Engineer: The target is a Big-1 domain-containing protein from Streptomycetaceae: MTSDKKPVQLTARTVSGHVVANAPISGDFEATLTDTDGKPIVGRQITFYSTASGQRVGSATTDQSGIAKLNSGSKILDPVIVASTLTTGCEARFEGDDEYQAASAHAGTAVGV

The starting antibody Fv, numbered sequentially along each chain, is: VH: QVQLVQSGAEVKKPGSSVKVSCKASGYSLLGDYIHWVRQAPGQGLEWMGWILPGDGNTQYNEKFKGRVTITADKSTSTAYMELSSLRSEDTAVYYCARRHDEVLYWGQGTTVTVSS VL: DIQMTQSPSSLSASVGDRVTITCKASQNISYVLAWYQQKPGKAPKSLISSASTLQSGVPSRFSGSGSGTDFTLTISSLQPEDFATYFCQQQLLLPSTFGQGTKVEIK

Predicted complex (target, then binder):
Amino acid sequence: MTSDKKPVQLTARTVSGHVVANAPISGDFEATLTDTDGKPIVGRQITFYSTASGQRVGSATTDQSGIAKLNSGSKILDPVIVASTLTTGCEARFEGDDEYQAASAHAGTAVGV
Amino acid sequence: QVQLVQSGAEVKKPGSSVKVSCKASGYSLLGDYIHWVRQAPGQGLEWMGWILPGDGNTQYNEKFKGRVTITADKSTSTAYMELSSLRSEDTAVYYCARRHDEVLYWGQGTTVTVSS
Amino acid sequence: DIQMTQSPSSLSASVGDRVTITCKASQNISYVLAWYQQKPGKAPKSLISSASTLQSGVPSRFSGSGSGTDFTLTISSLQPEDFATYFCQQQLLLPSTFGQGTKVEIK
């Protein structure tokens, strides 16, 4: 409200998650960034944080549809932190820039398909 | 650097409700979870729940299931915690705390006394 | 829920003493543990995050160590301002849980 920067809309979700003993822990975290008219905001970094610990899980850049997608299974991450994130959720955070205000959104767990 | 200012002390009767406010001074509430934690006299700290003011999502400790409601007003940068059906054991200092990355920054606390 | 057990519940010490406080988690919490200092009538103050990361403005006489289930807060040379109650907190899972506290008193 007190900024000359444009407000944004940010939503987040967990696309899928899999936590089993002695197997690679994997899951997809997804965030969608748009302006207030729903137009995609392209080329912006979204960072994902564990809801429980506040630790950084990873980041991804929004594509032409305004979607940033992080696949945690393809990265070298502390498996305890990834499992915590998949069970308690994550925060997707956009830090803002010269044009756009910062925003954040919570992604809970999703029932996989 | 972040300052959280909480509402003043309250004295309540059993069965009533209390609503404590937590205003973020000089900062937007966006990007950080706001947690609520309480401390009964001479006791340790007990997590009650969080809100992410940016999207309004919440989660509560099951111990308080059905009695606690956490809300936020982004336009005033203020979070609220309401505890209903008060009992004498709810007498405590109630803290809000901003989670910035891995670190909590605490408000000054609000004393709630529940007595007949 | 993950239970956090601190030892000792209280201790008496003199200025200049080395003080060691332990915290044990009921299950593996990796390094996701914080330490707080609390003086009477005041809010907790963050000292250490992620088991060993010293917070800005906290004197270097404070240090933290451990991972998994066993964690230690050490004050290498106790100062008058360090007489307080110290708490650990696990931040790995919700509900987030705290140790019962360790009161450090002047001898």

Analyst: All structures and binding outcomes here are computed predictions, not measurements.

Engineer: The first mutant combines heavy-chain Q59F and R99K with light-chain S30F. Gln59 grazes target Thr88, Arg99 hydrogen-bonds to the backbone of target Ala52 and Ser53, and Ser30 rests against target Val80. Should it bind worse than the starting reference?

Analyst: Yes, far worse, by prediction. No reliable pose emerges, so no single substitution can be blamed.

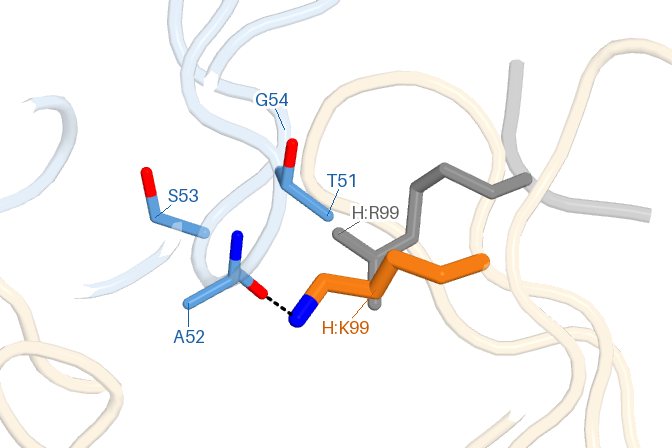
Heavy-chain R99K is shown near target Ala52 and Ser53, with the old side chain gray, the new one orange and target residues blue. Here and below, any dashes link polar atoms that lie close in one sampled model; the discussion ignores those that don't recur across predictions.

Engineer: Heavy-chain D55A and N57Q replace Asp55, which touches target Ala105 and hydrogen-bonds to the His106 backbone, and Asn57, which lies against that histidine. How does binding compare?

Analyst: It is predicted to be much weaker, with no dependable pose. Alanine cannot form a side-chain hydrogen bond, which may contribute.

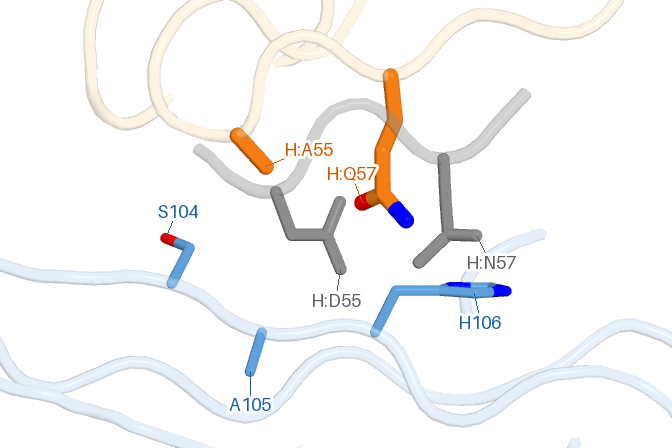
Heavy-chain D55A and N57Q appear beside target Ala105 and His106.

Engineer: Heavy-chain R99Y changes the backbone-binding arginine, and light-chain L93Q changes a leucine skimming target Ala52, Thr87 and Thr88. Is this a downgrade?

Analyst: Yes, a large predicted downgrade. The pose is uncertain, but tyrosine probably cannot reproduce arginine's hydrogen bonds.

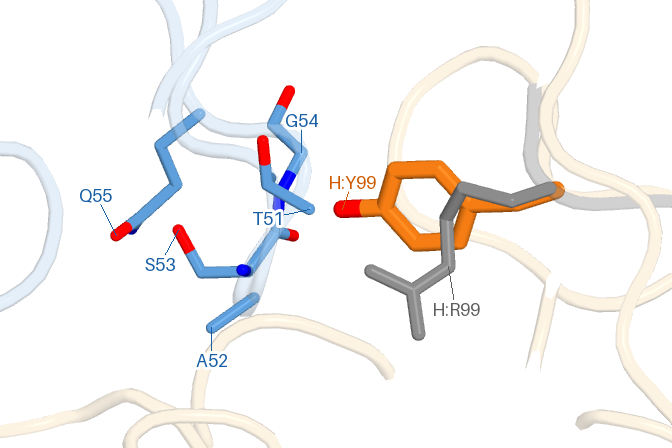
Heavy-chain R99Y is overlaid on the reference pose near target Ala52 and Ser53.

Engineer: Heavy-chain Asp101 forms a salt bridge with target Arg93, while light-chain Leu92 contacts target Ser84 and hydrogen-bonds to it through backbone. Do D101N and L92S disrupt association?

Analyst: Yes, modelled association weakens, without a clear pose. Losing either the charge or the hydrophobic packing could be responsible.

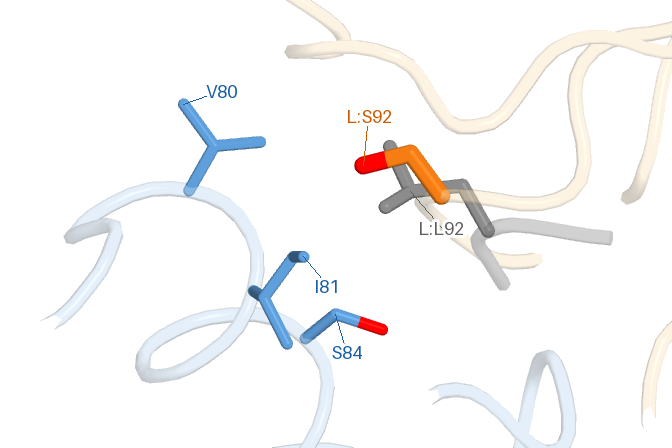
Light-chain L92S is shown with target Val80, Ile81 and Ser84.

Engineer: Heavy-chain Tyr33 hydrogen-bonds to target Thr51 and His106 and contacts Glu91. Should Y33K, with light-chain L93N at the lightly engaged Leu93, bind worse?

Analyst: Yes, it is expected to bind far worse. No pose is trustworthy, though lysine plausibly replaces neither the ring's packing nor the hydroxyl's bonds.

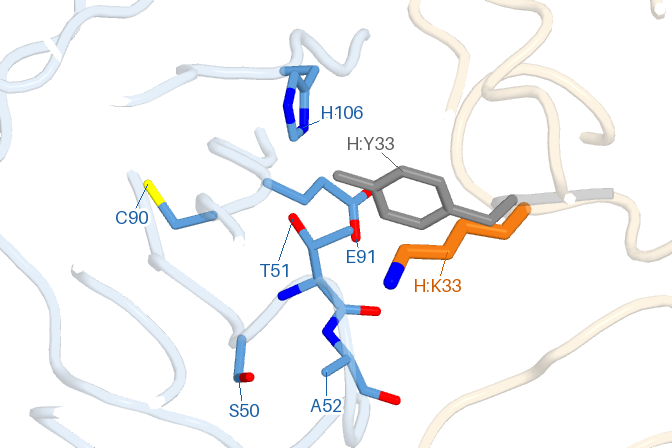
Heavy-chain Y33K is overlaid on the reference pose near target Thr51, Glu91 and His106.

Engineer: Heavy-chain L52Y and R99W replace the leucine against target Glu91, Ala105 and His106, and the backbone-binding arginine. Describe the binding.

Analyst: Computed binding is much weaker, and the placement is unresolved. Either larger ring might crowd its site.

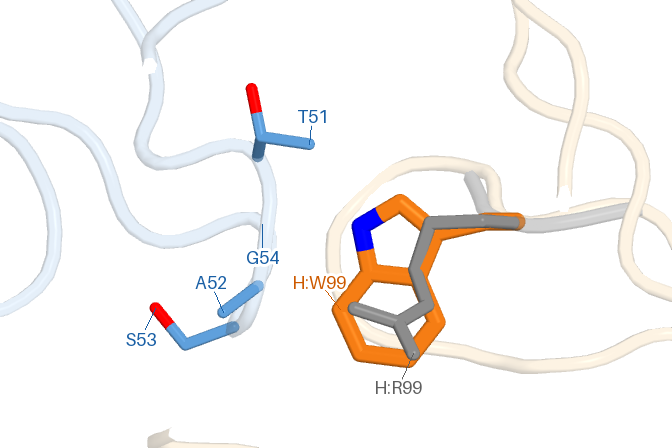
Heavy-chain R99W is overlaid on the reference pose near target Ala52 and Ser53.

Engineer: Heavy-chain Trp50 lies against target Thr51 and His106, and light-chain Val32 brushes target Ser53 and Gln55. Is W50A with V32S a downgrade?

Analyst: Yes, a large one in the predictions, with no settled pose. Removing tryptophan's broad packing surface seems the likelier cause.

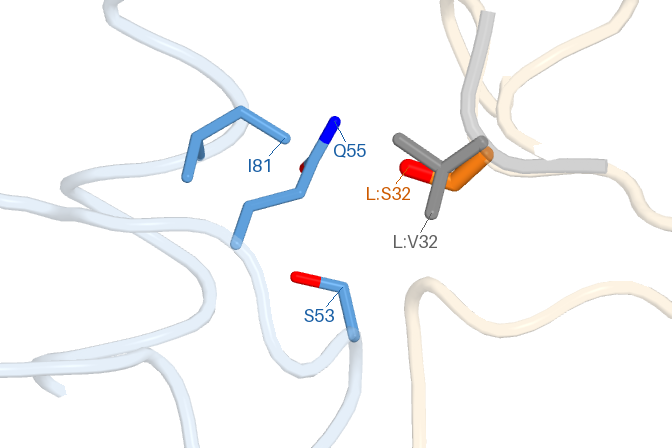
Light-chain V32S is overlaid on the reference pose near target Ser53, Gln55 and Ile81.

Engineer: Heavy-chain Gly31 makes a backbone hydrogen bond to target Arg93, and light-chain Ser30 touches target Val80. Do G31I and S30N disrupt association?

Analyst: No, predicted association improves, and this becomes the reference. Heavy-chain Ile31 packs against target Ala102 and Ala103, its backbone now bonding to Ser104, while light-chain Asn30 keeps the contact with target Val80. The added hydrophobic packing may explain the gain, though neither substitution is isolated.

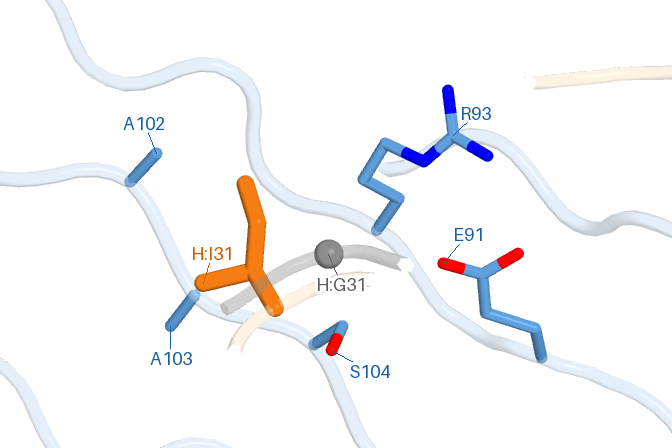
Heavy-chain G31I is shown with target Arg93, Ala102, Ala103 and Ser104.

Engineer: Heavy-chain Y33L and N57E change two neighbours of target His106. Should this bind worse than the new reference?

Analyst: Yes, far worse in the model. Heavy-chain Glu57 still meets target His106, but heavy-chain Leu33 only grazes target Thr51 and Glu91. The tyrosine's lost hydrogen bonds and packing probably matter most.

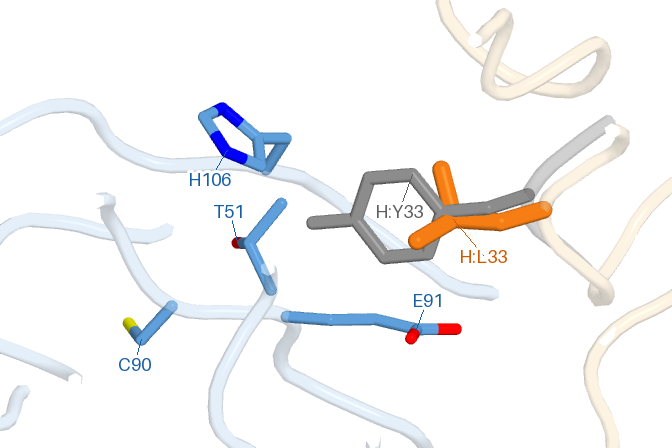
Heavy-chain Y33L appears beside target Thr51, Glu91 and His106.

Engineer: Heavy-chain Gly26 has no lasting target contact, while light-chain Gln91 touches target Ser53 and shares a backbone-to-backbone hydrogen bond with it. How does G26R with Q91E compare?

Analyst: Predicted binding is about the same, so the reference stays. Heavy-chain Arg26 remains unengaged. Light-chain Glu91 still touches target Ser53, without the hydrogen bond, and heavy-chain Arg99 gains contact with target Gly54, perhaps compensating.

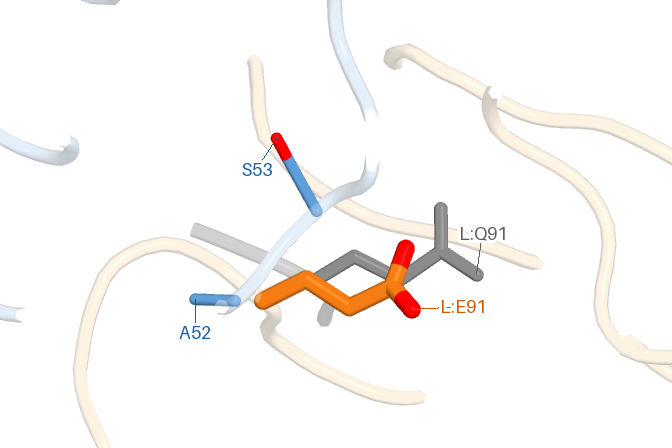
Light-chain Q91E is shown with target Ala52 and Ser53.

Engineer: Heavy-chain Tyr27 has no steady contact, heavy-chain Leu52 now meets target Ser104, Ala105 and His106, and light-chain Val32 brushes target Ser53 and Gln55. Are Y27M, L52F and V32M together a downgrade?

Analyst: Yes, a large computed downgrade, lacking a reliable pose. A ring at heavy-chain position 52 may again be too bulky.

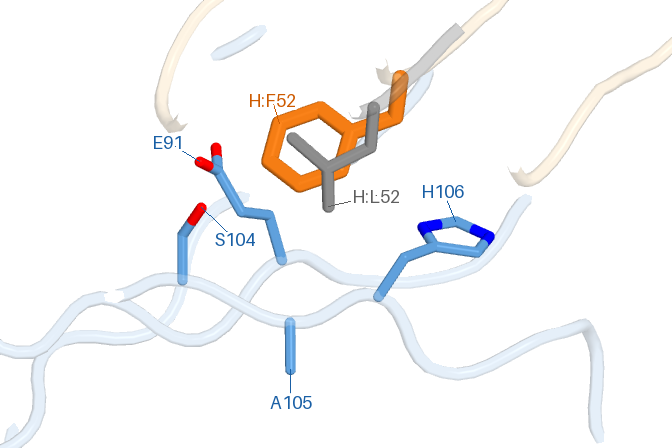
Heavy-chain L52F appears near target Ser104, Ala105 and His106.

Engineer: Heavy-chain D101Y replaces the salt-bridge partner of target Arg93, and light-chain L94F replaces a leucine against target Ala52 and Thr88. Is association disrupted?

Analyst: No, it is predicted to strengthen, and both substitutions carry forward. Heavy-chain Tyr101 lies against target Tyr49 and Arg93 and hydrogen-bonds to Glu95, while heavy-chain Asp32 takes over the salt bridge. Light-chain Phe94 adds target Thr51 to its contacts. The rings apparently extend the packing without sacrificing charge pairing.

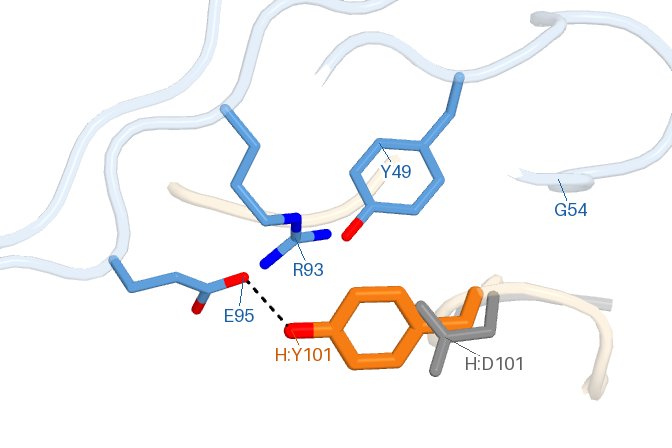
Heavy-chain D101Y is shown with target Tyr49, Arg93 and Glu95.

Engineer: Heavy-chain Y101F removes the hydroxyl bonded to target Glu95, and light-chain S50E replaces a serine hydrogen-bonded to target Gln55. Should this bind worse?

Analyst: Yes, it is expected to bind worse. Heavy-chain Phe101 keeps the packing without the hydrogen bond, and light-chain Glu50 still bonds to target Gln55. Some contacts with target Ser53 also disappear, so the hydroxyl may be only part of the explanation.

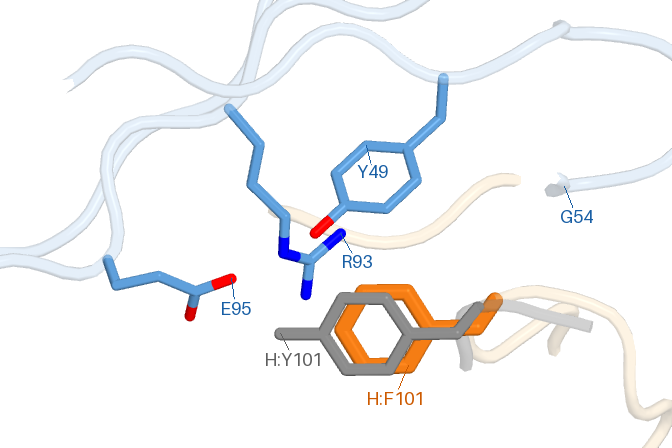
Heavy-chain Y101F appears beside target Tyr49, Arg93 and Glu95.

Engineer: Heavy-chain Trp50 contacts target Thr51 and His106, heavy-chain Arg99 bonds to the target's Ser53 backbone, and light-chain Leu92 meets target Val80 and Ser84. Describe binding with W50N, R99K and L92E.

Analyst: Modelled binding is much weaker. Heavy-chain Lys99 still bonds to target backbone, but heavy-chain Asn50 disengages, light-chain Glu92 scarcely makes contact, and heavy-chain Tyr33 loses its bond to target Thr51. Those losses look more important than the lysine.

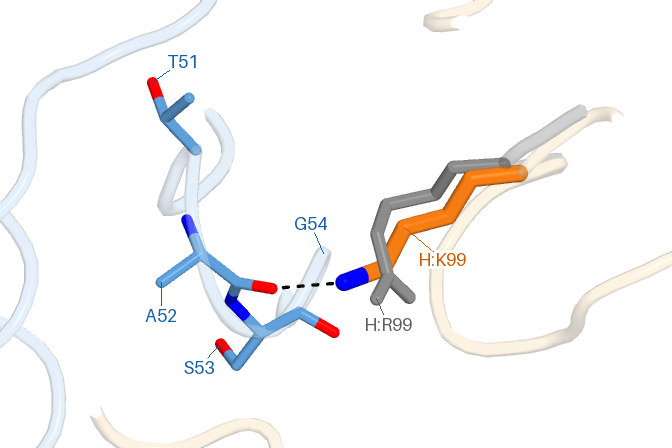
Heavy-chain R99K is shown with target Ala52 and Ser53.

Engineer: Heavy-chain Y33M replaces the tyrosine bonded to target Thr51 and His106, and light-chain N30K replaces an asparagine now hydrogen-bonded to target Asp78. Is this a downgrade?

Analyst: Yes, a predicted downgrade. Heavy-chain Met33 touches target Thr51 and light-chain Lys30 touches target Val80, but neither hydrogen-bonds. Packing alone seems insufficient.

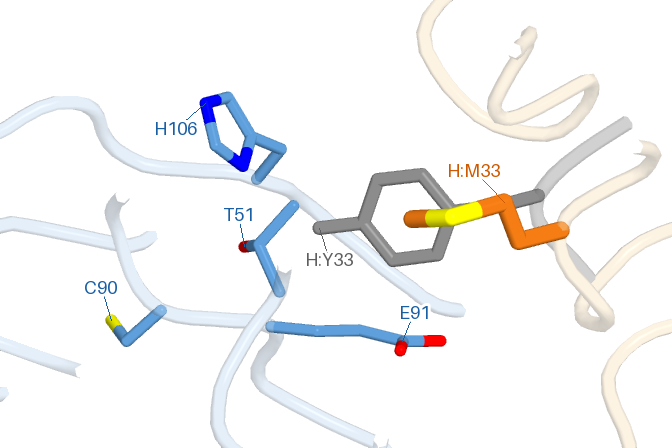
Heavy-chain Y33M appears near target Thr51, Glu91 and His106.

Engineer: In the light chain, Val32 skims target Ser53, Gln55 and Ile81, Gln91 bonds to target Ser53, and Leu92 meets target Val80 and Ser84. Do V32K, Q91Y and L92V disrupt association?

Analyst: No, computed association improves, making this the reference. Light-chain Lys32 lies along target Ser53 and Ile81 and hydrogen-bonds to Gln55. Light-chain Tyr91 and Val92 retain their backbone bonds, although valine packs less. Lysine's reach plausibly helps, but the three substitutions share the credit.

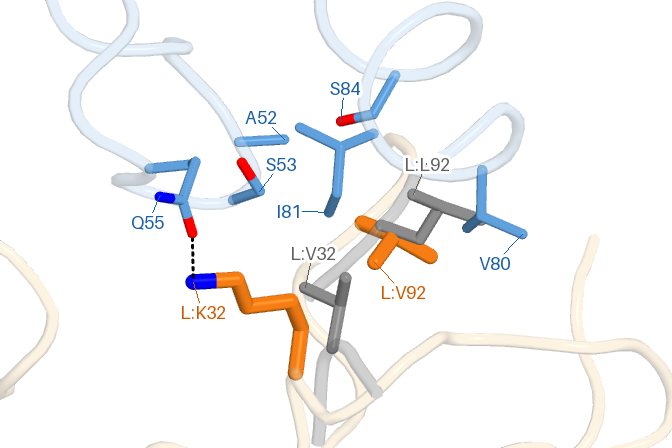
Light-chain L92V and V32K are shown with target Ser53, Gln55, Ile81 and Ser84.

Engineer: Heavy-chain Asp32 pairs with target Arg93 near the like-charged target Glu91, and light-chain Phe94 covers target Thr51, Ala52 and Thr88. Should D32L with F94R bind worse?

Analyst: Yes, far worse by prediction, with no dependable pose. Losing the salt bridge or putting a charge on that uncharged patch could explain it.

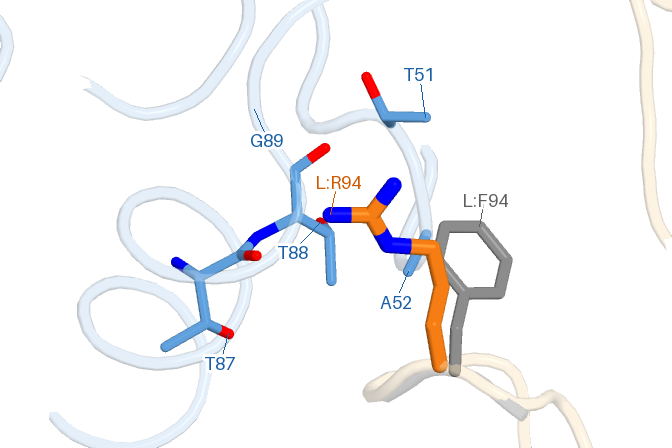
Light-chain F94R is overlaid on the reference pose near target Thr51, Ala52 and Thr88.

Engineer: Which design is best overall?

Analyst: It carries heavy-chain G31I and D101Y with light-chain S30N, V32K, Q91Y, L92V and L94F, and is predicted to bind far better than the start: VH: QVQLVQSGAEVKKPGSSVKVSCKASGYSLLIDYIHWVRQAPGQGLEWMGWILPGDGNTQYNEKFKGRVTITADKSTSTAYMELSSLRSEDTAVYYCARRHYEVLYWGQGTTVTVSS VL: DIQMTQSPSSLSASVGDRVTITCKASQNINYKLAWYQQKPGKAPKSLISSASTLQSGVPSRFSGSGSGTDFTLTISSLQPEDFATYFCQQYVLFPSTFGQGTKVEIK

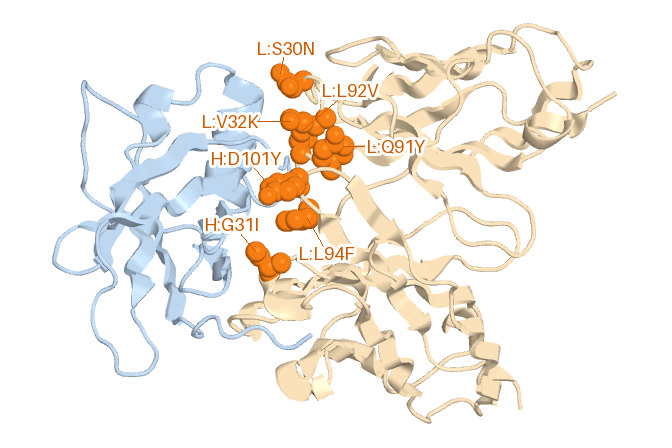
The whole final complex shows the target in pale blue, the binder in pale orange and the changed side chains as orange spheres.

Engineer: What does this target want from a binder?

Analyst: The predictions favor keeping heavy-chain Tyr33 and Trp50 against target Thr51 and His106, heavy-chain Leu52, Asp55 and Asn57 around that histidine, and heavy-chain Arg99 donating hydrogen bonds to target loop backbone. Around target Arg93, they favor a hydrophobic residue at heavy-chain position 31, an acid at 32 and tyrosine at 101.

In the light chain, they favor hydrogen-bonding Asn30 and long-reaching Lys32 near target Asp78 and Gln55, backbone bonds from positions 91 and 92, and an aromatic ring at 94.

They disfavor replacing heavy-chain Tyr33, shrinking heavy-chain Trp50, rings at heavy-chain 52 or 99, and polar or charged side chains at light-chain 92 or 94. Every mutant combines substitutions, so each positional preference remains an inference.